The binder covers a mostly helical surface of the anti-sigma-factor antagonist from Actinobacillus delphinicola, where exposed nonpolar side chains lie among charged residues and adjoining loops. All structures and outcomes here come from computational prediction rather than measurement, and real binding may differ.

Target sequence: MQPSHPLCWDVITQDGNTHIYLNGELSRNTLMPLWDIYKKVEKEFFPPNPHIVWHFDKIVQLDSAGFALLCDFLHAGEQRGTQQIATCSPQFLTLADLFGLTSWMKGFLPATT

Starting sequence of the 88-residue minibinder: NSKAEAMREFFKDLVEEVAEIFLKELAKGKFSEEAREALRNLLYETIRFAKKLDKAESEEEVLKIFKKGIKKVKKLYKKYLKVAEKEQ

Co-folded model of the target and the binder:
């Protein structure tokens, strides 16, 4: 099945921070190119002692496989340095709640009021 | 025709099951790096074979990919179980 919103990403280093933007569909249908790059260039994606700022608000479709990949990225980021999620969608938060992952993410989810 | 579609659907369901296993194990908070890597590899290969099945153009090709996929997935799942059992 051809996705209506292909997955796109940008990695921008600014002021010592690595900003990672993901947009479009992140699902079993779209995730493989991103995963292949991650596996091959993890060192460049996660430099030594990085601070990563994730931008998830433009992910318009997210399934369990795509969410699992994001959680794997977050786990890897947690092991290599510090990170925060600057933006995320209600769909992301719904999946995090569904799988009981909100407590684990609390330290890098956006501040709530 | 209907047999090929059943094989494609089997792998789509398998992707969902493996993804859920990964997420549930992560939520437990006792997910070793070795176990995580084993499940990550299993998920990756399951998705890869699901996509190959979707792209296959003949019933013969679907069957060939399915047999290879099942063999690979079984091998990787056994590897994960071995790691998970060792850690208990």
């Amino acid at each position: 099945m051809q996705p209506s919103h292909p997955l796109c990403w940008d990695v921008i280093t600014q002021d010592g921070n690595t900003h990672i933007y993901l947009n479009g569909e992140l699902s079993r249908n779209t995730l493989m190119p991103l995963w292949d790059i991650y596996k091959k260039v993890e060192k460049e994606f996660f430099p030594p002692n990085p601070h990563i700022v994730w931008h998830f608000d433009k992910i318009v479709q997210l399934d369990s496989a795509g969410f699992a990949l994001l959680c794997d990225f977050l786990h890897a980021g947690e092991q290599r340095g510090t990170q925060q999620i600057a933006t995320c969608s209600p769909q992301f938060l719904t999946l995090a709640d569904l799988f009981g992952l909100t407590s684990w993410m609390k330290g890098f989810l956006p501040a709530t009021t | 025709n209907s047999k090929a579609e059943a094989m494609r659907e089997f792998f789509k369901d398998l992707v969902e099951e493996v993804a859920e296993i990964f997420l549930k194990e992560l939520a437990k908070g006792k997910f070793s790096e070795e176990a995580r890597e084993a499940l990550r590899n299993l998920l990756y290969e399951t998705i890869r074979f699901a996509k190959k099945l979707d792209k296959a153009e003949s019933e013969e090709e679907v069957l060939k990919i399915f047999k290879k996929g099942i063999k690979k997935v079984k091998k990787l799942y056994k590897k994960y179980l071995k790691v998970a059992e060792k850690e208990q």

The binder's first helix runs from target R28, past target S64 and A68, to a nonpolar patch around target F99, L101 and W104. Its second helix covers target M32 and W35 and pairs with target D72. Target residues are always marked as such, and all others belong to the binder. Each candidate is compared with the parent sequence, the best design at that point.

## Candidate 1: E20R and L43H

With E20R and L43H, the design underperforms the starting sequence in silico by a wide margin. R20 keeps the contact with target F99, while H43 stays against target W35 and also reaches target A65. Elsewhere, K12 loses its backbone hydrogen bond to target R28, R48 leaves target M32, and E16 comes near the like-charged target D63. A polar ring may suit position 43 poorly, although the charge reversal could also be responsible.

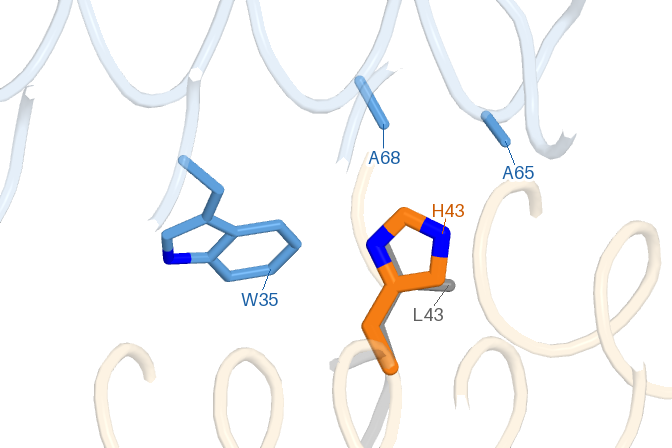
L43H is shown with the old side chain in gray, the new one in orange, and target W35, A65 and A68 in blue. These views use one predicted model apiece and draw its polar contacts as dashes; the text counts only contacts that most of the models share.

## Candidate 2: A19K and K51F

A19K with K51F is computed to be highly unfavorable. In the parent sequence, A19 rests against target S64 and A65, while K51 touches target M32 and hydrogen bonds to the backbone of target N29. The candidate cannot be placed reliably on the target, so its contacts are unknown. Lysine may be too long for the space that alanine occupies.

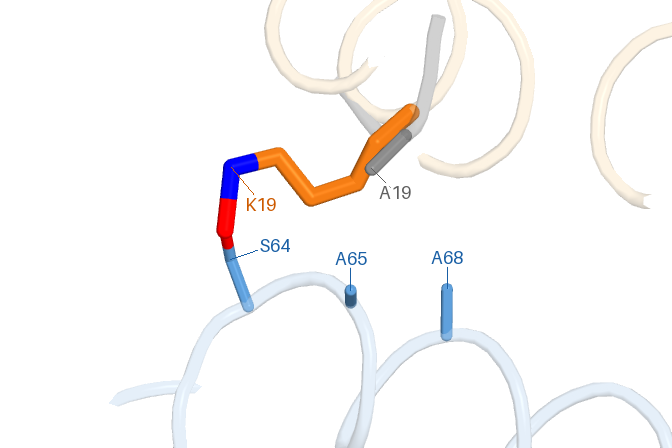
A19K is shown beside target S64, A65 and A68.

## Candidate 3: L23R and R36N

L23R and R36N make the design far less likely to bind, by the model. L23 normally nestles among target F67, A68, C71 and F99, and R36 forms a salt bridge with target D72 and a hydrogen bond to target H75. No dependable complex emerges, plausibly because the pair puts a charge into a nonpolar patch while removing one that complements the target.

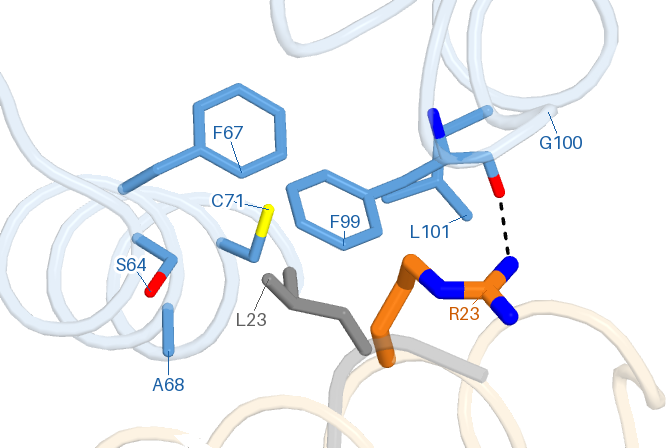
L23R is shown with target S64, F67, A68, C71, F99, G100 and L101.

## Candidate 4: L43M and Y44F

Together, L43M and Y44F are predicted to destabilize the complex. Position 43 trades target W35 for target A68. F44 keeps target M32 and W35 and adds target L31, but loses contact with target K39 and the hydrogen bond to target D36. L26 newly touches target H75. The missing tyrosine hydroxyl is a reasonable suspect, though its effect is not isolated.

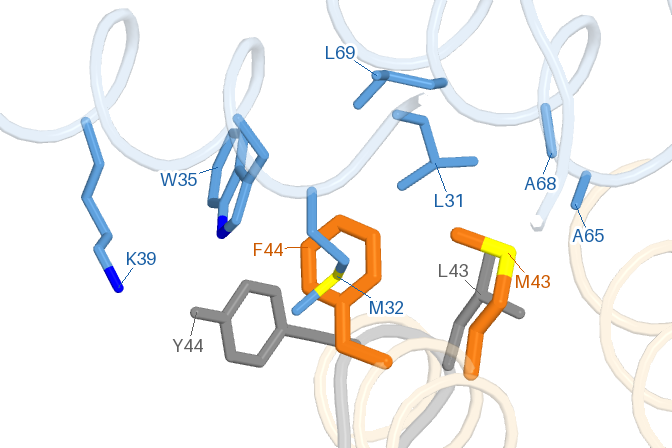
Y44F and L43M appear with target L31, M32, W35, K39, A65, A68 and L69.

## Candidate 5: A19R and I47L

The candidate carrying A19R and I47L falls far short of the parent sequence in silico. The original residues meet target S64 and A65 from position 19, and target L31 and M32 from position 47, but the new arrangement is too uncertain to read. A bulky arginine in place of alanine seems more disruptive than a change in side-chain branching, although either may contribute.

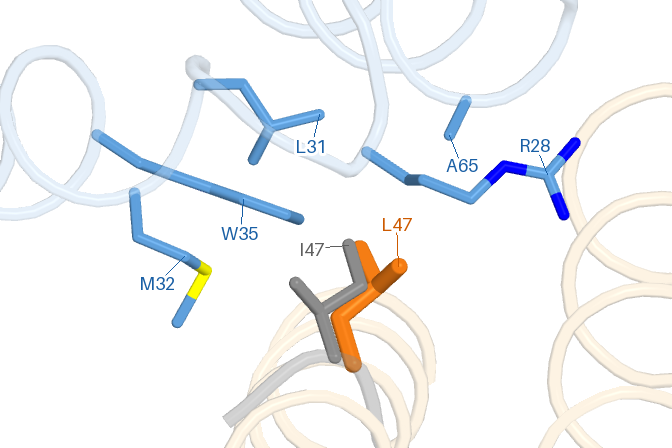
I47L appears among target R28, L31, M32, W35 and A65.

## Candidate 6: R40Q and Y44L

Combining R40Q with Y44L is predicted to destabilize the complex severely. Q40 still lies on target W35, but a neutral hydrogen bond replaces the salt bridge to target D72. L44 retains only target W35, giving up target M32, D36 and K39. The second helix thus loses both charge pairing and aromatic coverage, which probably accounts for the decline.

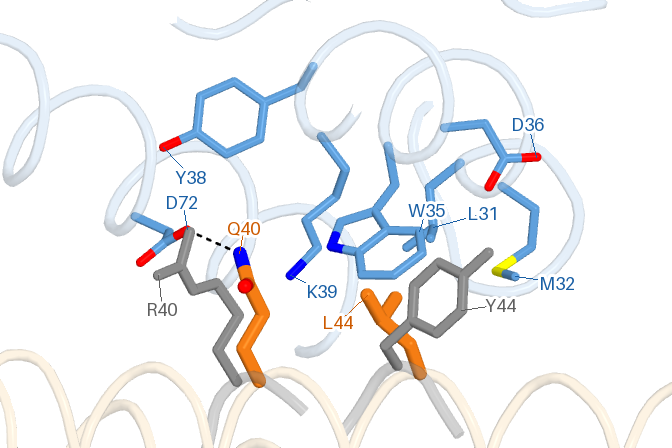
Y44L and R40Q are drawn with target L31, M32, W35, D36, Y38, K39 and D72.

## Candidate 7: K12L and E16S

K12L and E16S leave the design about as likely to bind, by the model. L12 leans against target R28 in place of the backbone hydrogen bond. S16 only grazes target R28 and S64, where E16 makes a salt bridge and a hydrogen bond. Removing a positive lysine near the target's arginine may offset these losses.

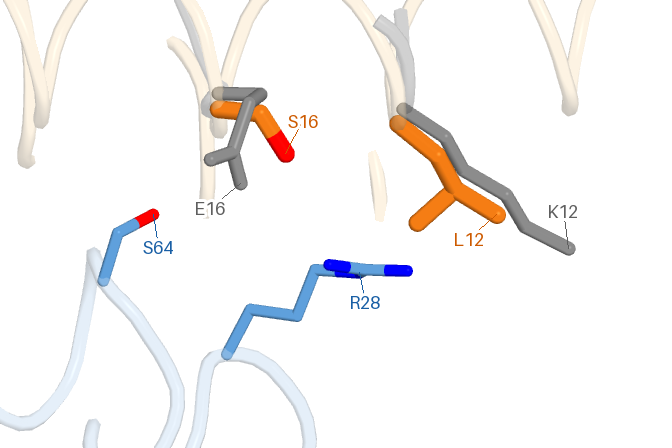
E16S and K12L are drawn beside target R28 and S64.

## Candidate 8: E16D and R40K

With E16D and R40K, the design outperforms the parent sequence in silico. Both substitutions keep the charge on a smaller side chain. D16 preserves the salt bridge to target R28 and the hydrogen bond to target S64. K40 retains target W35 and the salt bridge to target D72, and now also lies snugly against that aspartate. L26 gains target H75.

A closer fit may explain the gain, but neither substitution can be credited alone. Both are carried forward in the new parent sequence.

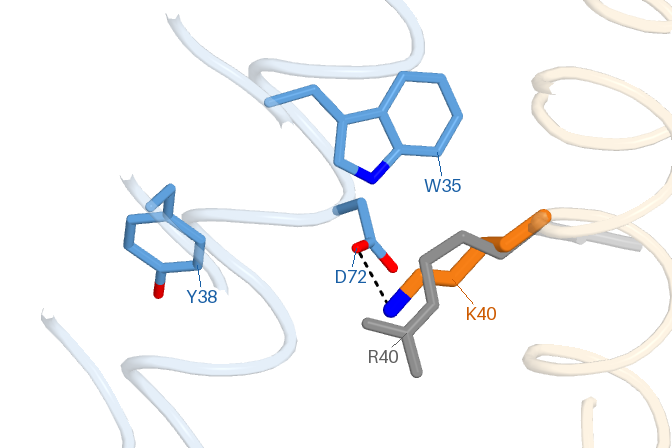
R40K is shown with target W35, Y38 and D72.

## Candidate 9: A19E and L43P

The pairing of A19E and L43P is computed to be very unfavorable. In the parent sequence, A19 touches target S64 and L43 touches target W35, but the candidate has no trustworthy placement. Proline probably distorts the second helix because it cannot donate a backbone hydrogen bond, and glutamate may crowd the alanine site.

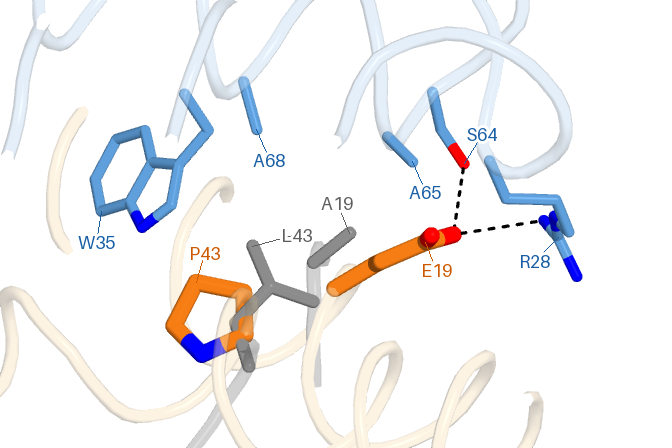
A19E and L43P are shown with target R28, W35, S64, A65 and A68.

## Candidate 10: A27L and R36L

Introducing A27L and R36L makes binding less likely, by the model. L27 meets target L101 as alanine does, but neighboring L26 loses target L101 and W104. L36 stays against target H75 without the salt bridge to target D72. Both the lost charge pair and the disturbed packing of L26 could contribute.

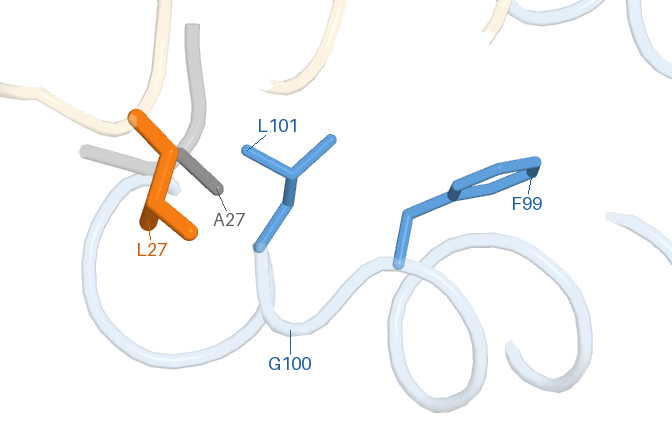
A27L appears beside target F99, G100 and L101.

## Candidate 11: V15M and F22Y

The V15M and F22Y candidate underperforms in silico. M15 keeps target R28 and extends to target A65, while K12 loses its backbone hydrogen bond to target R28. Y22 gains a hydrogen bond to target D72 but leaves target A68. The added contacts apparently do not repay those lost, perhaps because a hydroxyl must shed water to bond at an interface.

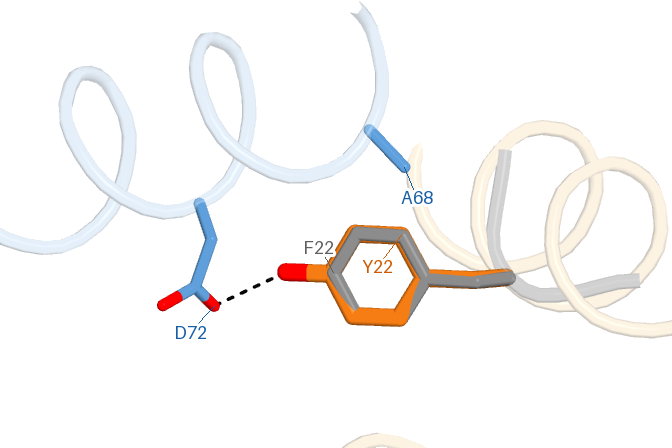
F22Y appears with target A68 and D72.

## Candidate 12: F22H and K51F

F22H with K51F is predicted to destabilize the complex greatly. H22 merely brushes target A68 and D72, both of which phenylalanine covers. Position 51 is already marginal in this parent sequence, and F51 only skims target N29. The contacts therefore point to the smaller, more polar ring at position 22, although K51F is never tested alone.

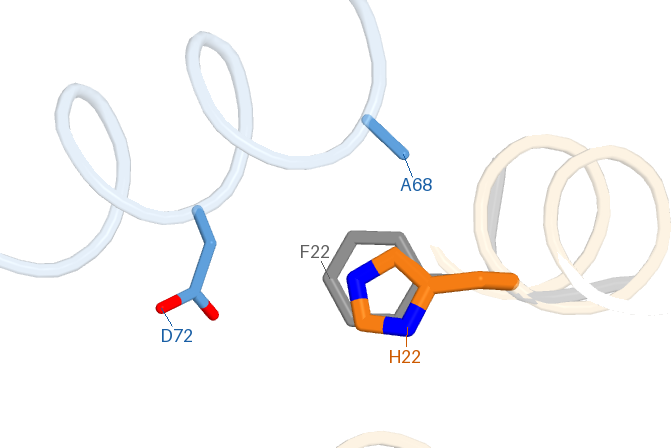
F22H is drawn next to target A68 and D72.

## Candidate 13: L43F and K51L

L43F and K51L are computed to be roughly neutral together. F43 holds target W35 and spreads onto target A65 and A68, while F22 loses target A68. L51 remains as peripheral as the lysine. Nonpolar contact seems to be redistributed with little net benefit, and the parent sequence is retained.

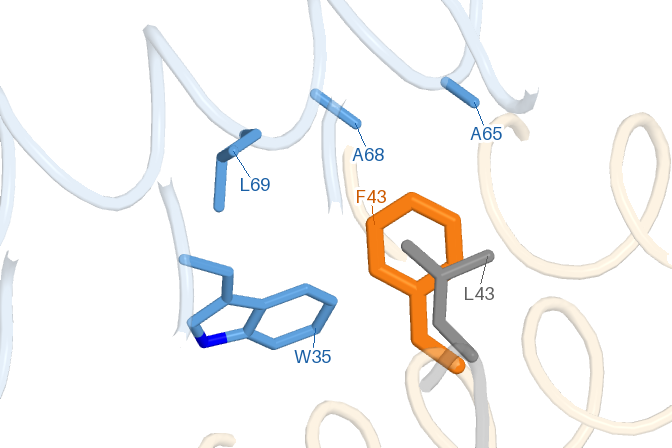
L43F is drawn among target W35, A65, A68 and L69.

## Candidate 14: V15W and R36H

With V15W and R36H, the design is much less likely to bind, by the model. V15 ordinarily sits against target R28, and R36 engages target D72 and H75. No reliable bound arrangement is found. Tryptophan may be too bulky for position 15, and a mostly neutral histidine is unlikely to sustain the salt bridge.

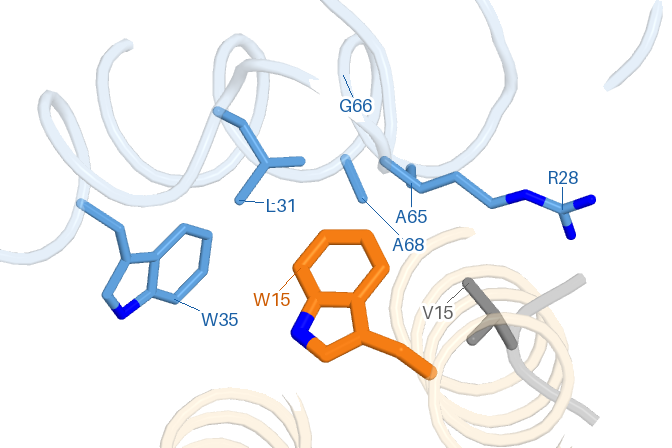
V15W is shown with target R28, L31, W35, A65, G66 and A68.

## Candidate 15: K12D and K72V

K12D with K72V is predicted to stabilize the complex. D12 keeps the backbone hydrogen bond to target R28 and adds a salt bridge, joining D16 at that arginine. Binder position 72, in the third helix, has no persistent target contact before or after. Charge complementarity is the likelier explanation, though an indirect effect of V72 is possible. Both substitutions enter the parent sequence.

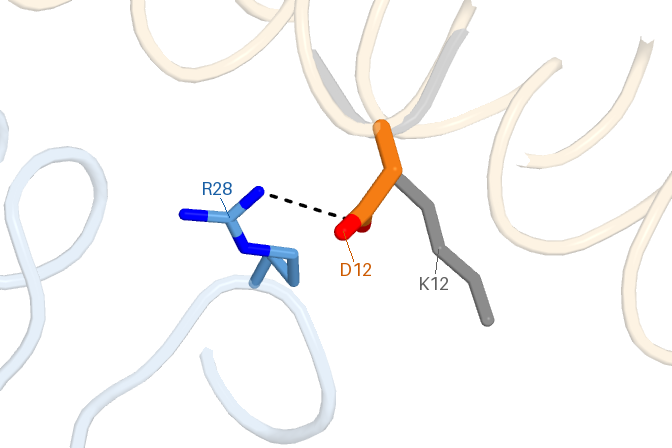
K12D is shown beside target R28.

## Candidate 16: L26M and K40R

The candidate with L26M and the reversion K40R performs on a par with the parent sequence in silico. M26 keeps target C71 and W104 but loses target H75 and L101. R40 maintains the contact with target W35 and the salt bridge to target D72, and F22 loses target A68. The thinner contacts do not explain the unchanged outcome. Neither substitution is kept.

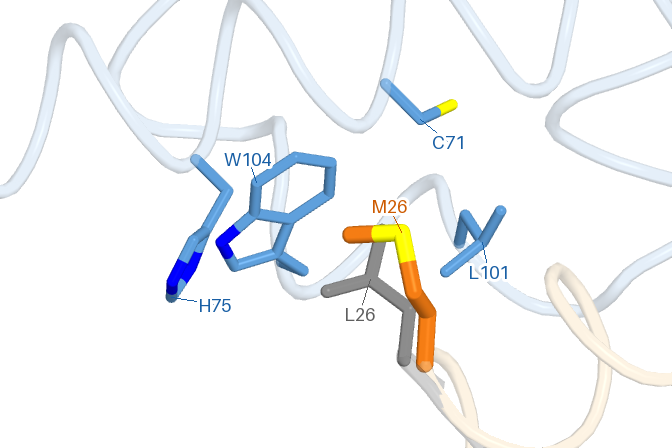
L26M appears with target C71, H75, L101 and W104.

## Candidate 17: A19N and L26S

A19N combined with L26S is computed to be strongly unfavorable. N19 hydrogen bonds to target S64 and touches target A65, but D16 loses its own bond to that serine. S26 withdraws from target C71, H75 and W104 and scarcely reaches target L101. The D12 salt bridge to target R28 and the F22 contact with target D72 also disappear, suggesting that the first helix is seated less well along its length.

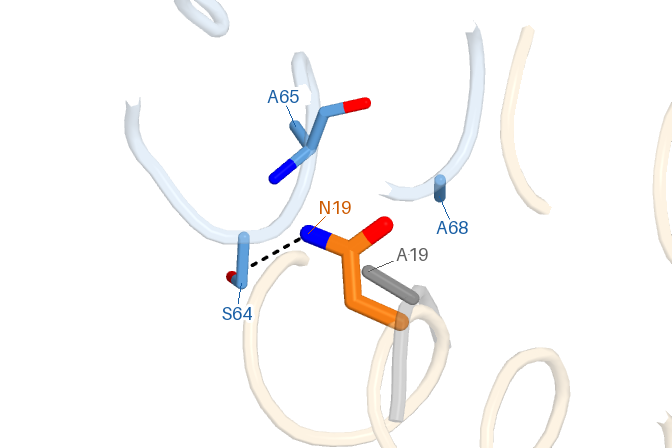
A19N appears with target S64, A65 and A68.

## Candidate 18: L26D and A27Y

With L26D and A27Y, the design underperforms the parent sequence in silico. D26 makes no lasting contact with the patch that leucine covers. Position 27 moves from target L101 to target C71 and W104, and K24 gains target F99. The tyrosine may partly replace the leucine on a surface poorly suited to aspartate.

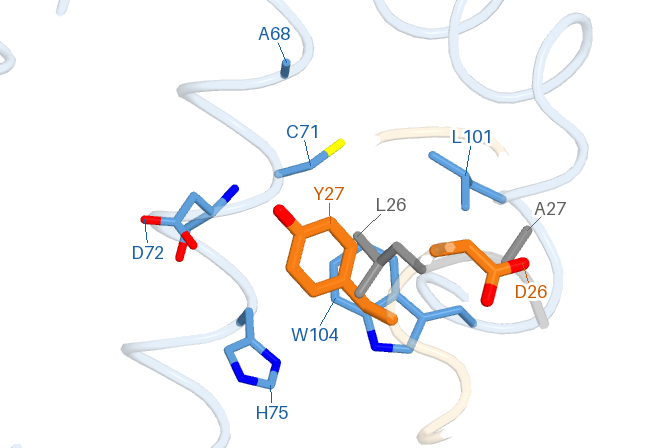
A27Y and L26D are shown with target A68, C71, D72, H75, L101 and W104, with the old binder overlaid on the new pose.

## The resulting design and the target's preferences

The best design overall is candidate 15, which carries K12D, E16D, R40K and K72V. It far outperforms the starting sequence in silico, and its interface is predicted with confidence.

Final sequence: NSKAEAMREFFDDLVDEVAEIFLKELAKGKFSEEAREALKNLLYETIRFAKKLDKAESEEEVLKIFKKGIKVVKKLYKKYLKVAEKEQ

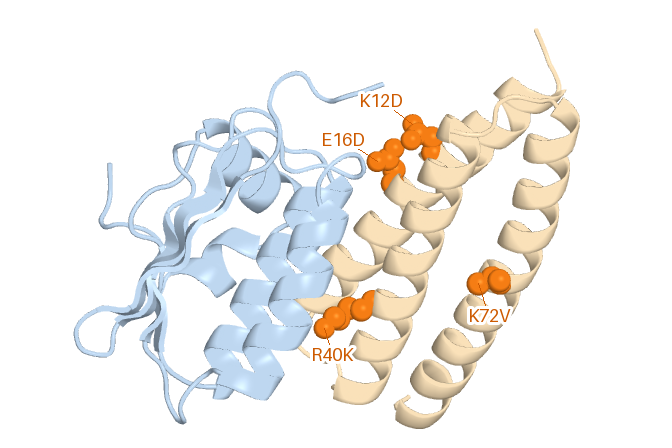
The whole final complex is shown with the target in pale blue, the binder in pale orange, and side chains that differ from the start as orange spheres.

Because substitutions come in pairs, preferences at single positions are inferences. On the first helix, the predictions favor aspartates at positions 12 and 16 facing target R28, followed by nonpolar F22, L23 and L26 over target A68, C71, F99, L101 and W104. Methionine appears tolerable at position 26. Alanine is favored at position 19, against target S64, since every candidate with a larger residue there fares far worse. Candidates that enlarge V15 or A27 also lose ground.

On the second helix, the predictions favor positive charges facing target D72, with arginine at position 36 and lysine or arginine at position 40. They favor leucine or phenylalanine at position 43 against target W35, and tyrosine at position 44 to cover target M32 and W35 while hydrogen bonding to target D36.

The predictions argue against charged or polar replacements at positions 22, 23, 26 and 43, proline within an interface helix, and removal of either positive charge near target D72. The computed gains accompany refined charge pairing around nonpolar interface residues that are left unchanged.